# Side-chain review of a minibinder for a HEPN AbiU2-like protein

The target is a HEPN AbiU2-like domain-containing protein from Mesorhizobium. Its site is mostly helical, with adjoining loops, and mixes charged side chains with hydrophobic ones.

Target sequence: MKYDFDYEFKPVGDILASQHRTCGVDAFVLVYLRAERQIRKLLTFLVYQSSAFIERDGPALRQTLHDAKNLSFPMFDKGIADLAGVGLQVMIGADYERLVTTLKRAKRYRDKLFHGQLPDQFVSTAEFTAVIDEIREWCRLLAEGAQREIGYDGVQPDSHRKGDRAHIAQRSSARLPNLAAYAAFLKAL

Starting minibinder, 86 residues: GDDDDGDYEIELFFVDKKSGKEASVKFTLPDDYDNDEEAVKAFKKARKQILKKVKKQGFEIDKKDIDKFLASALDEDPEFLTSHLN

Here is the predicted structure of the unmutated complex.
Amino acid sequence: MKYDFDYEFKPVGDILASQHRTCGVDAFVLVYLRAERQIRKLLTFLVYQSSAFIERDGPALRQTLHDAKNLSFPMFDKGIADLAGVGLQVMIGADYERLVTTLKRAKRYRDKLFHGQLPDQFVSTAEFTAVIDEIREWCRLLAEGAQREIGYDGVQPDSHRKGDRAHIAQRSSARLPNLAAYAAFLKAL
Amino acid sequence: GDDDDGDYEIELFFVDKKSGKEASVKFTLPDDYDNDEEAVKAFKKARKQILKKVKKQGFEIDKKDIDKFLASALDEDPEFLTSHLN
Repeated sequence: MKYDFDYEFKPVGDILASQHRTCGVDAFVLVYLRAERQIRKLLTFLVYQSSAFIERDGPALRQTLHDAKNLSFPMFDKGIADLAGVGLQVMIGADYERLVTTLKRAKRYRDKLFHGQLPDQFVSTAEFTAVIDEIREWCRLLAEGAQREIGYDGVQPDSHRKGDRAHIAQRSSARLPNLAAYAAFLKAL
Repeated sequence: GDDDDGDYEIELFFVDKKSGKEASVKFTLPDDYDNDEEAVKAFKKARKQILKKVKKQGFEIDKKDIDKFLASALDEDPEFLTSHLN
């Protein structure tokens, strides 16, 4: 089934079209959340390719990732590259460095919002909208690139699914023979 | 450190219906979920958190705005989620 970016991001578009005073901030929060979740889903999918893990292990796998809660974007990129043989730069392509810079700015904006700063205190409306659009572009490029490289776009439900790429299953199985190895893998990132 | 236990902290911004002023509340969602049952659980928990905090701070929000926001955050149909209230 073809990835349907417009359907997946329709709620963000609907919020932007509403023209409420808060629409840009809520759209930003949602698009940033989706970008973070997409990266987590990619790592989760790759981990689940190990033959050691089956559907019953899902809750334990999620708990293991939750327990490693200080994982940063570079750590996720490193983990994905290790298990997949290619990292986010390959998946995104030529725009990678530009869009990573945008993600770093977005993280700073999110952190300021969580510390109680209103958006108009640190960023113009035009820049806020531009950041939202670039994060949407990141998500689209990542979905296309991940689908190409590992057979999963990080968007469709149930990241705990077995893929059909034998080389990824072999890499994940070798690196992650059990939950303890997965926990150690996350800790080493 | 030990305060987030794998949950996302999220902030919902809205216009308070009483005053017309911008307001926000913070709540939590799980950072992953695997099925509709977990999504419904997360929806109910987060919705309750938001309504409680909105009331505690003296704000008023359209509940449909909460439901649309949470449905988007959970990747679910808002009508599916709200059908499980009660």

Every structure and outcome here comes from computational prediction, with no binding measurements behind it. Each candidate applies binder mutations to the reference, the best design so far, and is compared with it.

## Asp65→Tyr and Ser72→Ala

Both positions lie in binder helix 2. Their original contacts are unknown, since the starting design cannot be placed reliably on the target. The pair is computed to be strongly favorable and becomes the reference. Tyr65 rests against target Ile15, His20 and Asp26, hydrogen-bonding to the last. Ala72 meets target Pro11 and Leu30, and its backbone bonds to target Arg34. Removing a carboxylate near an acid and adding nonpolar surface could both help.

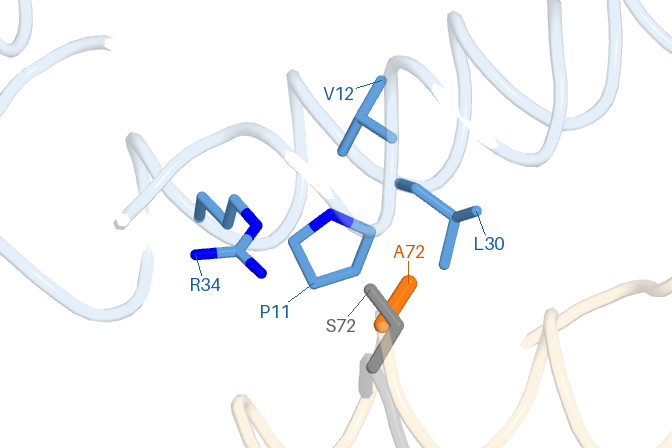
Ser72→Ala near target Pro11, Leu30 and Arg34, with the old side chain gray, the new one orange and target residues blue. Only one of the repeated predictions is pictured each time, with dashes for its possible hydrogen bonds; the text goes by what most predictions agree on, which may be fewer bonds.

## Gly6→Asp and Lys68→Leu

Loop residue Gly6 has no consistent partner, and Lys68 in helix 2 grazes target Ile15. The computed effect is neutral, so the reference stands. Asp6 makes a backbone hydrogen bond to target His66, while Leu68 stays peripheral. Binder Asp32 loses its salt bridge to target Arg62, possibly offsetting any gain.

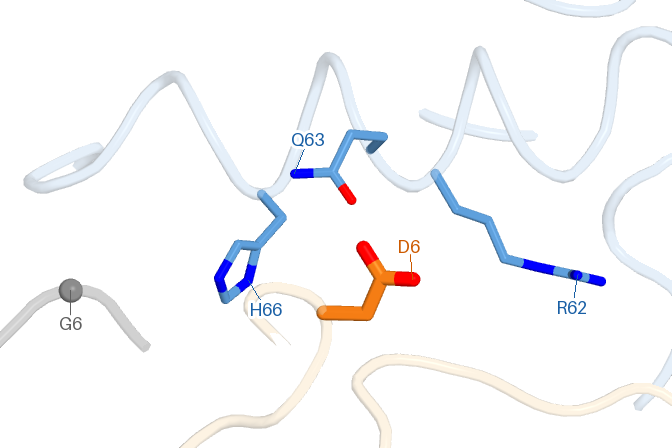
Gly6→Asp near target Arg62 and His66, with the old binder overlaid on the new pose.

## Glu22→Asp and Ala73→Tyr

Glu22 in strand 2 lies against target Arg21 and Thr22, pairing with the arginine's charge. Ala73 in helix 2 bonds through its backbone to target Arg37. This candidate is computed to be strongly unfavorable and is dropped. Asp22 keeps the salt bridge but loses the packing, and Tyr73 reaches target Leu30 and Leu33. The shorter acid may fit poorly, or the ring may crowd the interface.

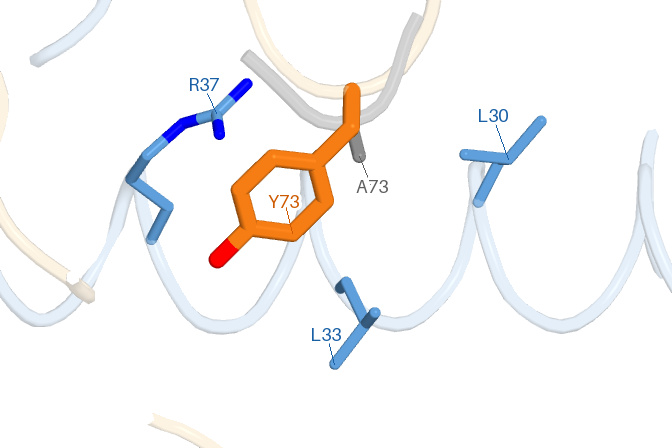
Ala73→Tyr beside target Leu30, Leu33 and Arg37.

## Asp32→Tyr and Asp34→Gln

Both loop aspartates form salt bridges with target Arg62. Replacing them is computed to make little difference, and the reference is retained. Tyr32 and Gln34 both lean on that arginine, suggesting that packing can substitute for charge pairing here.

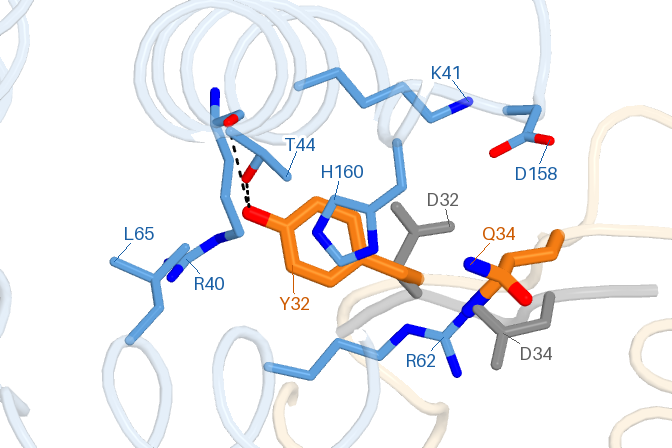
Asp32→Tyr and Asp34→Gln around target Arg40, Lys41 and Arg62.

## Asp4→Trp and Asp34→Tyr

Of these loop residues, Asp4 has no lasting contact and Asp34 pairs with target Arg62. The result is computed to be neutral, and neither mutation is kept. Trp4 only brushes target Arg40, while Tyr34 packs against target Arg62. The charge at binder position 34 again appears dispensable.

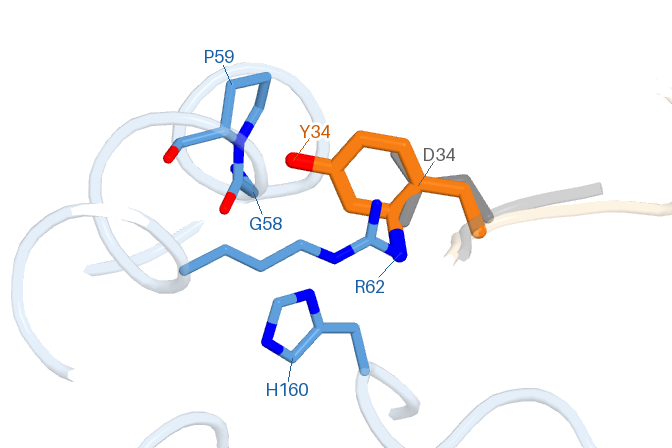
Asp34→Tyr near target Pro59, Arg62 and His160.

## Glu11→Gln and Asp32→Glu

Glu11 in strand 1 skims target Asp26, Val29, Leu113 and Phe114; loop residue Asp32 pairs with target Arg62. Together the mutations are computed to be favorable, giving a new reference. Gln11 hydrogen-bonds to the backbone of target Leu113 and packs against neighboring Phe114. Glu32 keeps the salt bridge, adding contact with target Lys41 and a hydrogen bond to target Ser159. The amide's ability to donate a hydrogen bond and the acid's longer reach are both plausible contributors.

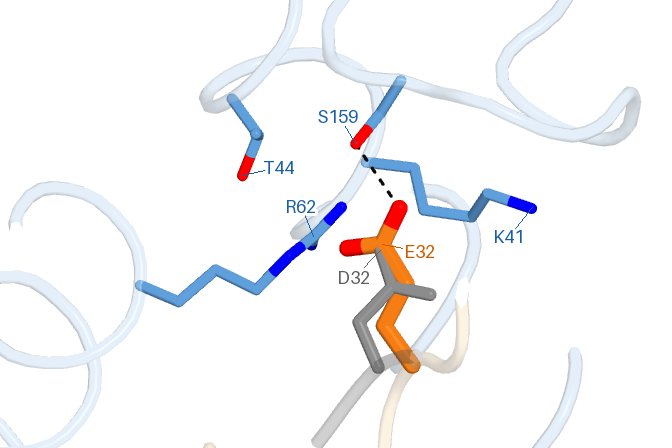
Asp32→Glu among target Lys41, Arg62 and Ser159.

## Glu9→Met and Gln11→Tyr

In strand 1, Glu9 lightly contacts target Phe114, while Gln11 engages target Leu113 and Phe114. The computed outcome is unfavorable, leaving the reference in place. Met9 remains marginal, and Tyr11 bonds to the backbone of target Phe114 instead. Binder Lys26 loses its hold on that phenylalanine, so the larger ring may displace a useful neighbor.

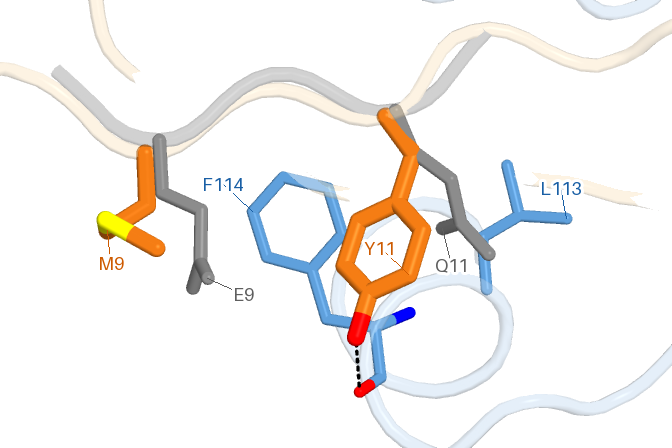
Gln11→Tyr and Glu9→Met beside target Leu113 and Phe114.

## Gly20→Ser and Ala72→Met

Gly20 in strand 2 bonds through its backbone to target Arg21, and Ala72 sits against target Pro11 and Leu30. Computed to be strongly unfavorable, the pair is set aside. Ser20 preserves its bond. Met72 retains the packing but loses the backbone bond to target Arg34, and binder Asp75 stops packing there too. Methionine may be too large to let helix 2 sit closely.

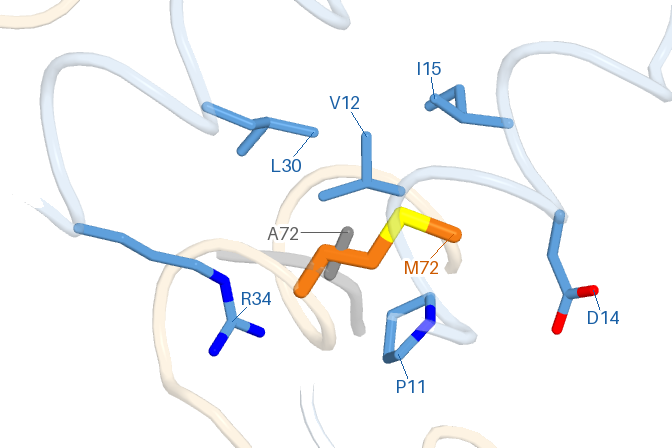
Ala72→Met near target Pro11, Leu30 and Arg34.

## Leu12→Gln and Lys21→Gln

Leu12 in strand 1 and Lys21 in strand 2 make only glancing contact with target Asp26 and Arg21, respectively. The change is computed to be strongly unfavorable and is not adopted. Gln12 keeps its faint contact and Gln21 has none, which hardly explains the loss. A disturbance of the binder's own fold is one possibility.

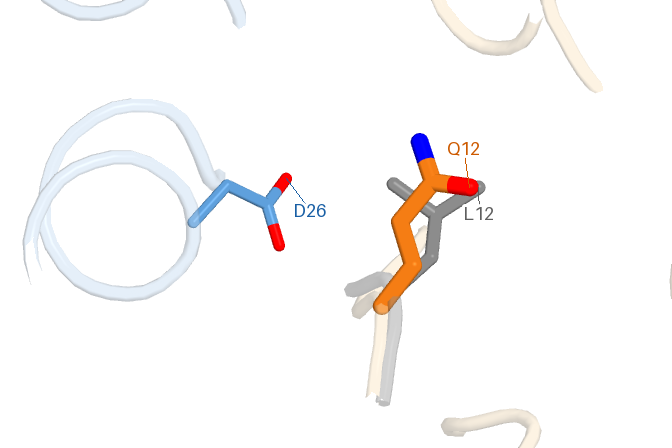
Leu12→Gln beside target Asp26.

## Val15→Leu and Tyr65→Gln

Val15 in strand 1 rests on target Arg21, while Tyr65 engages target His20 and Asp26. These mutations are computed to be strongly unfavorable, so the reference holds. Leu15 merely grazes target Gln19 and Arg21, and Gln65 finds no stable partner. Lost packing at either position could account for the decline.

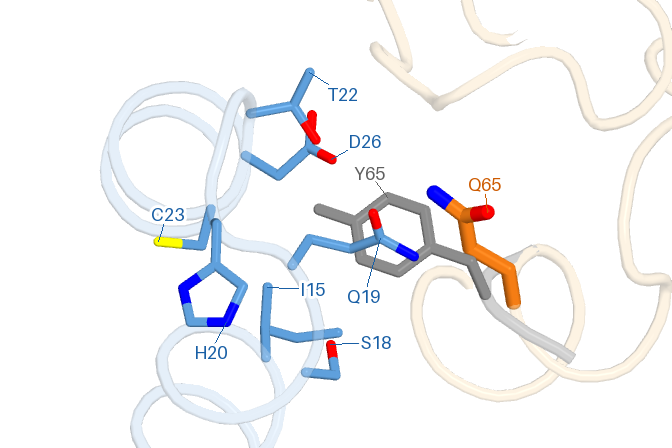
Tyr65→Gln near target Ile15, His20 and Asp26.

## Asp31→Leu and Asp75→Gly

These loop aspartates form salt bridges, Asp31 with target Arg40 and Asp75 with target Arg34; Asp75 also lies near the like charge of target Glu8. The combination is computed to be favorable and becomes the reference. Leu31 settles against target Leu33 and Arg37, Gly75 has no persistent contact, and binder Ile10 gains packing with target Val29. Added hydrophobic contact, reduced repulsion or both may outweigh the lost bridges.

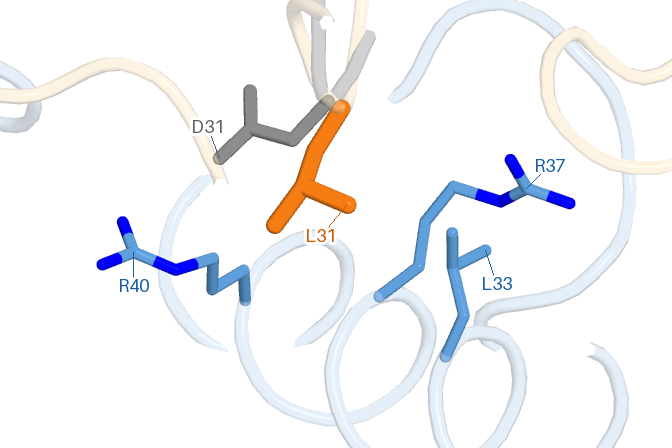
Asp31→Leu beside target Leu33, Arg37 and Arg40.

## Ile10→Thr and Lys68→Leu

Ile10 in strand 1 contacts target Val29, and Lys68 now lies against target Ile15. The candidate is computed to be about level with the reference, which stays. Thr10 makes lighter contact, while Leu68 preserves the packing. Lysine's hydrocarbon stem and leucine probably serve similarly here.

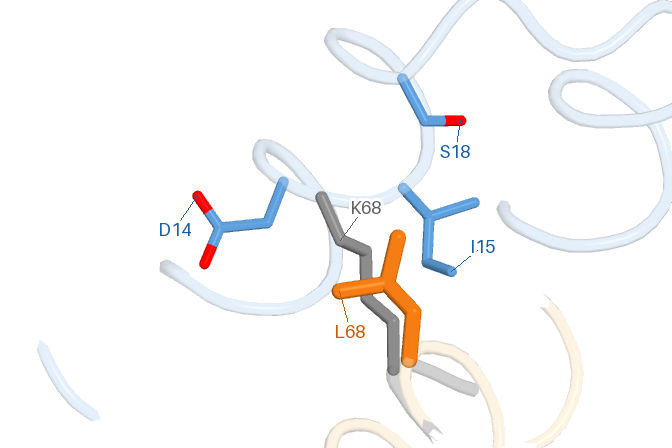
Lys68→Leu near target Asp14, Ile15 and Ser18.

## Tyr8→Gln and Tyr65→Lys

Tyr8 in strand 1 covers target Leu33 and Glu36, hydrogen-bonding to the acid; Tyr65 does likewise with target His20 and Asp26. Exchanging both is computed to be unfavorable, and the tyrosines remain. Gln8 keeps its hydrogen bond, while Lys65 bonds to target Thr22 and forms a salt bridge with target Asp26. Binder Phe13 loses its backbone bonds to those same residues. Polar contacts apparently do not make up for the missing rings.

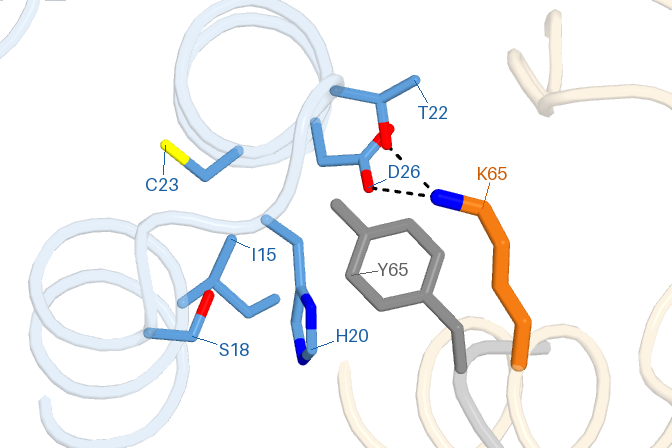
Tyr65→Lys among target His20, Thr22 and Asp26.

## Tyr65→Asp and Ala72→Ser

These mutations restore the starting residues of helix 2, where Tyr65 meets target His20 and Asp26 and Ala72 meets target Pro11, Leu30 and Arg34. The reversal is computed to be strongly unfavorable and is discarded. The binder again lacks a reliable placement, suggesting that the other retained mutations cannot anchor it alone.

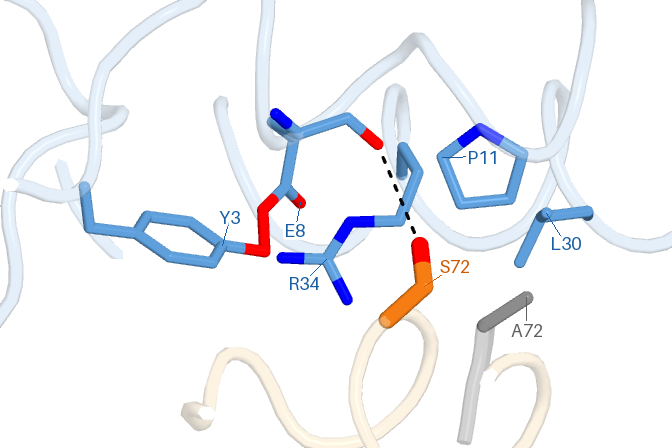
Ala72→Ser near target Pro11, Leu30 and Arg34.

## Tyr8→Phe and Asp62→Leu

Tyr8 hydrogen-bonds to target Glu36, and binder loop residue Asp62 to target His20. This pair is computed to be unfavorable and is not carried forward. Phe8 spreads over target Leu33, Glu36, Arg37 and Arg40 without the hydrogen bond, while Leu62 has no regular partner. One or both lost bonds may matter more than the wider packing.

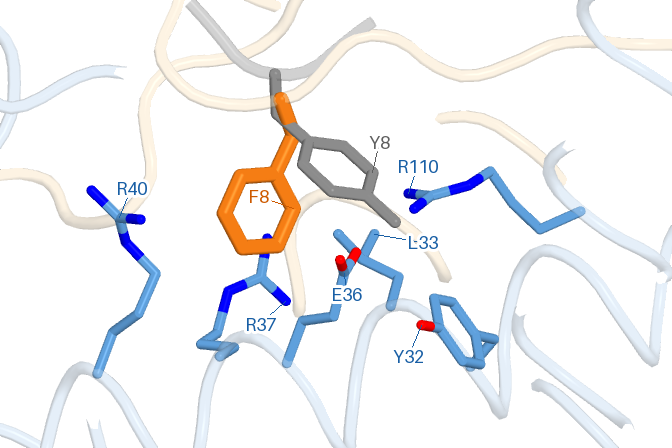
Tyr8→Phe beside target Leu33, Glu36, Arg37 and Arg40.

## The resulting design and the target's preferences

The best design carries Glu11→Gln, Asp31→Leu, Asp32→Glu, Asp65→Tyr, Ser72→Ala and Asp75→Gly. Relative to the start, this set is computed to be strongly favorable, with a confidently predicted interface.

Final sequence: GDDDDGDYEIQLFFVDKKSGKEASVKFTLPLEYDNDEEAVKAFKKARKQILKKVKKQGFEIDKKYIDKFLAAALGEDPEFLTSHLN

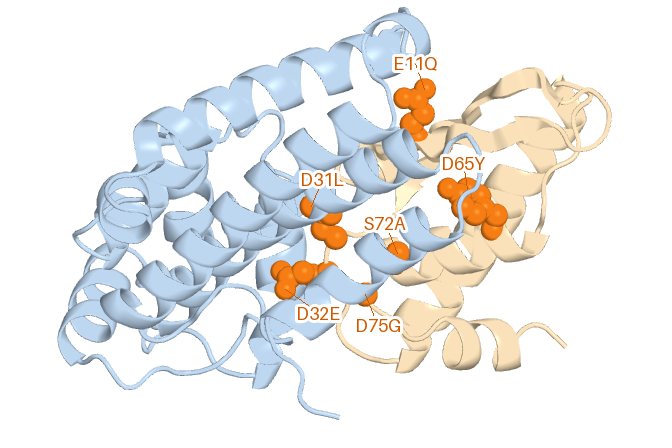
The whole final complex, with the target pale blue, the binder pale orange and side chains that differ from the start as orange spheres.

Mutations were made in pairs, so preferences at single positions remain inferences. The predictions most clearly favor binder Tyr65 together with Ala72: a hydrogen-bonding ring at target His20 and Asp26, and a small nonpolar side chain at target Pro11 and Leu30.

Along the binder's strands, they favor Tyr8 at target Glu36, a neutral amide at position 11 by target Leu113, and Val15 and Glu22 at target Arg21. Binder Phe13 and Phe69, never varied, supply further modelled packing. In the loops, hydrophobic Leu31 suits target Leu33, and Glu32 reaches several target partners, although charge pairing with target Arg62 appears replaceable. Binder positions 4, 6, 10, 34 and 68 seem tolerant of the replacements tried.

The predictions argue against bulk at binder positions 11, 72 and 73, shortening Glu22, replacing either interface tyrosine, and assuming that lightly contacting strand residues such as Leu12 and Lys21 are free to change.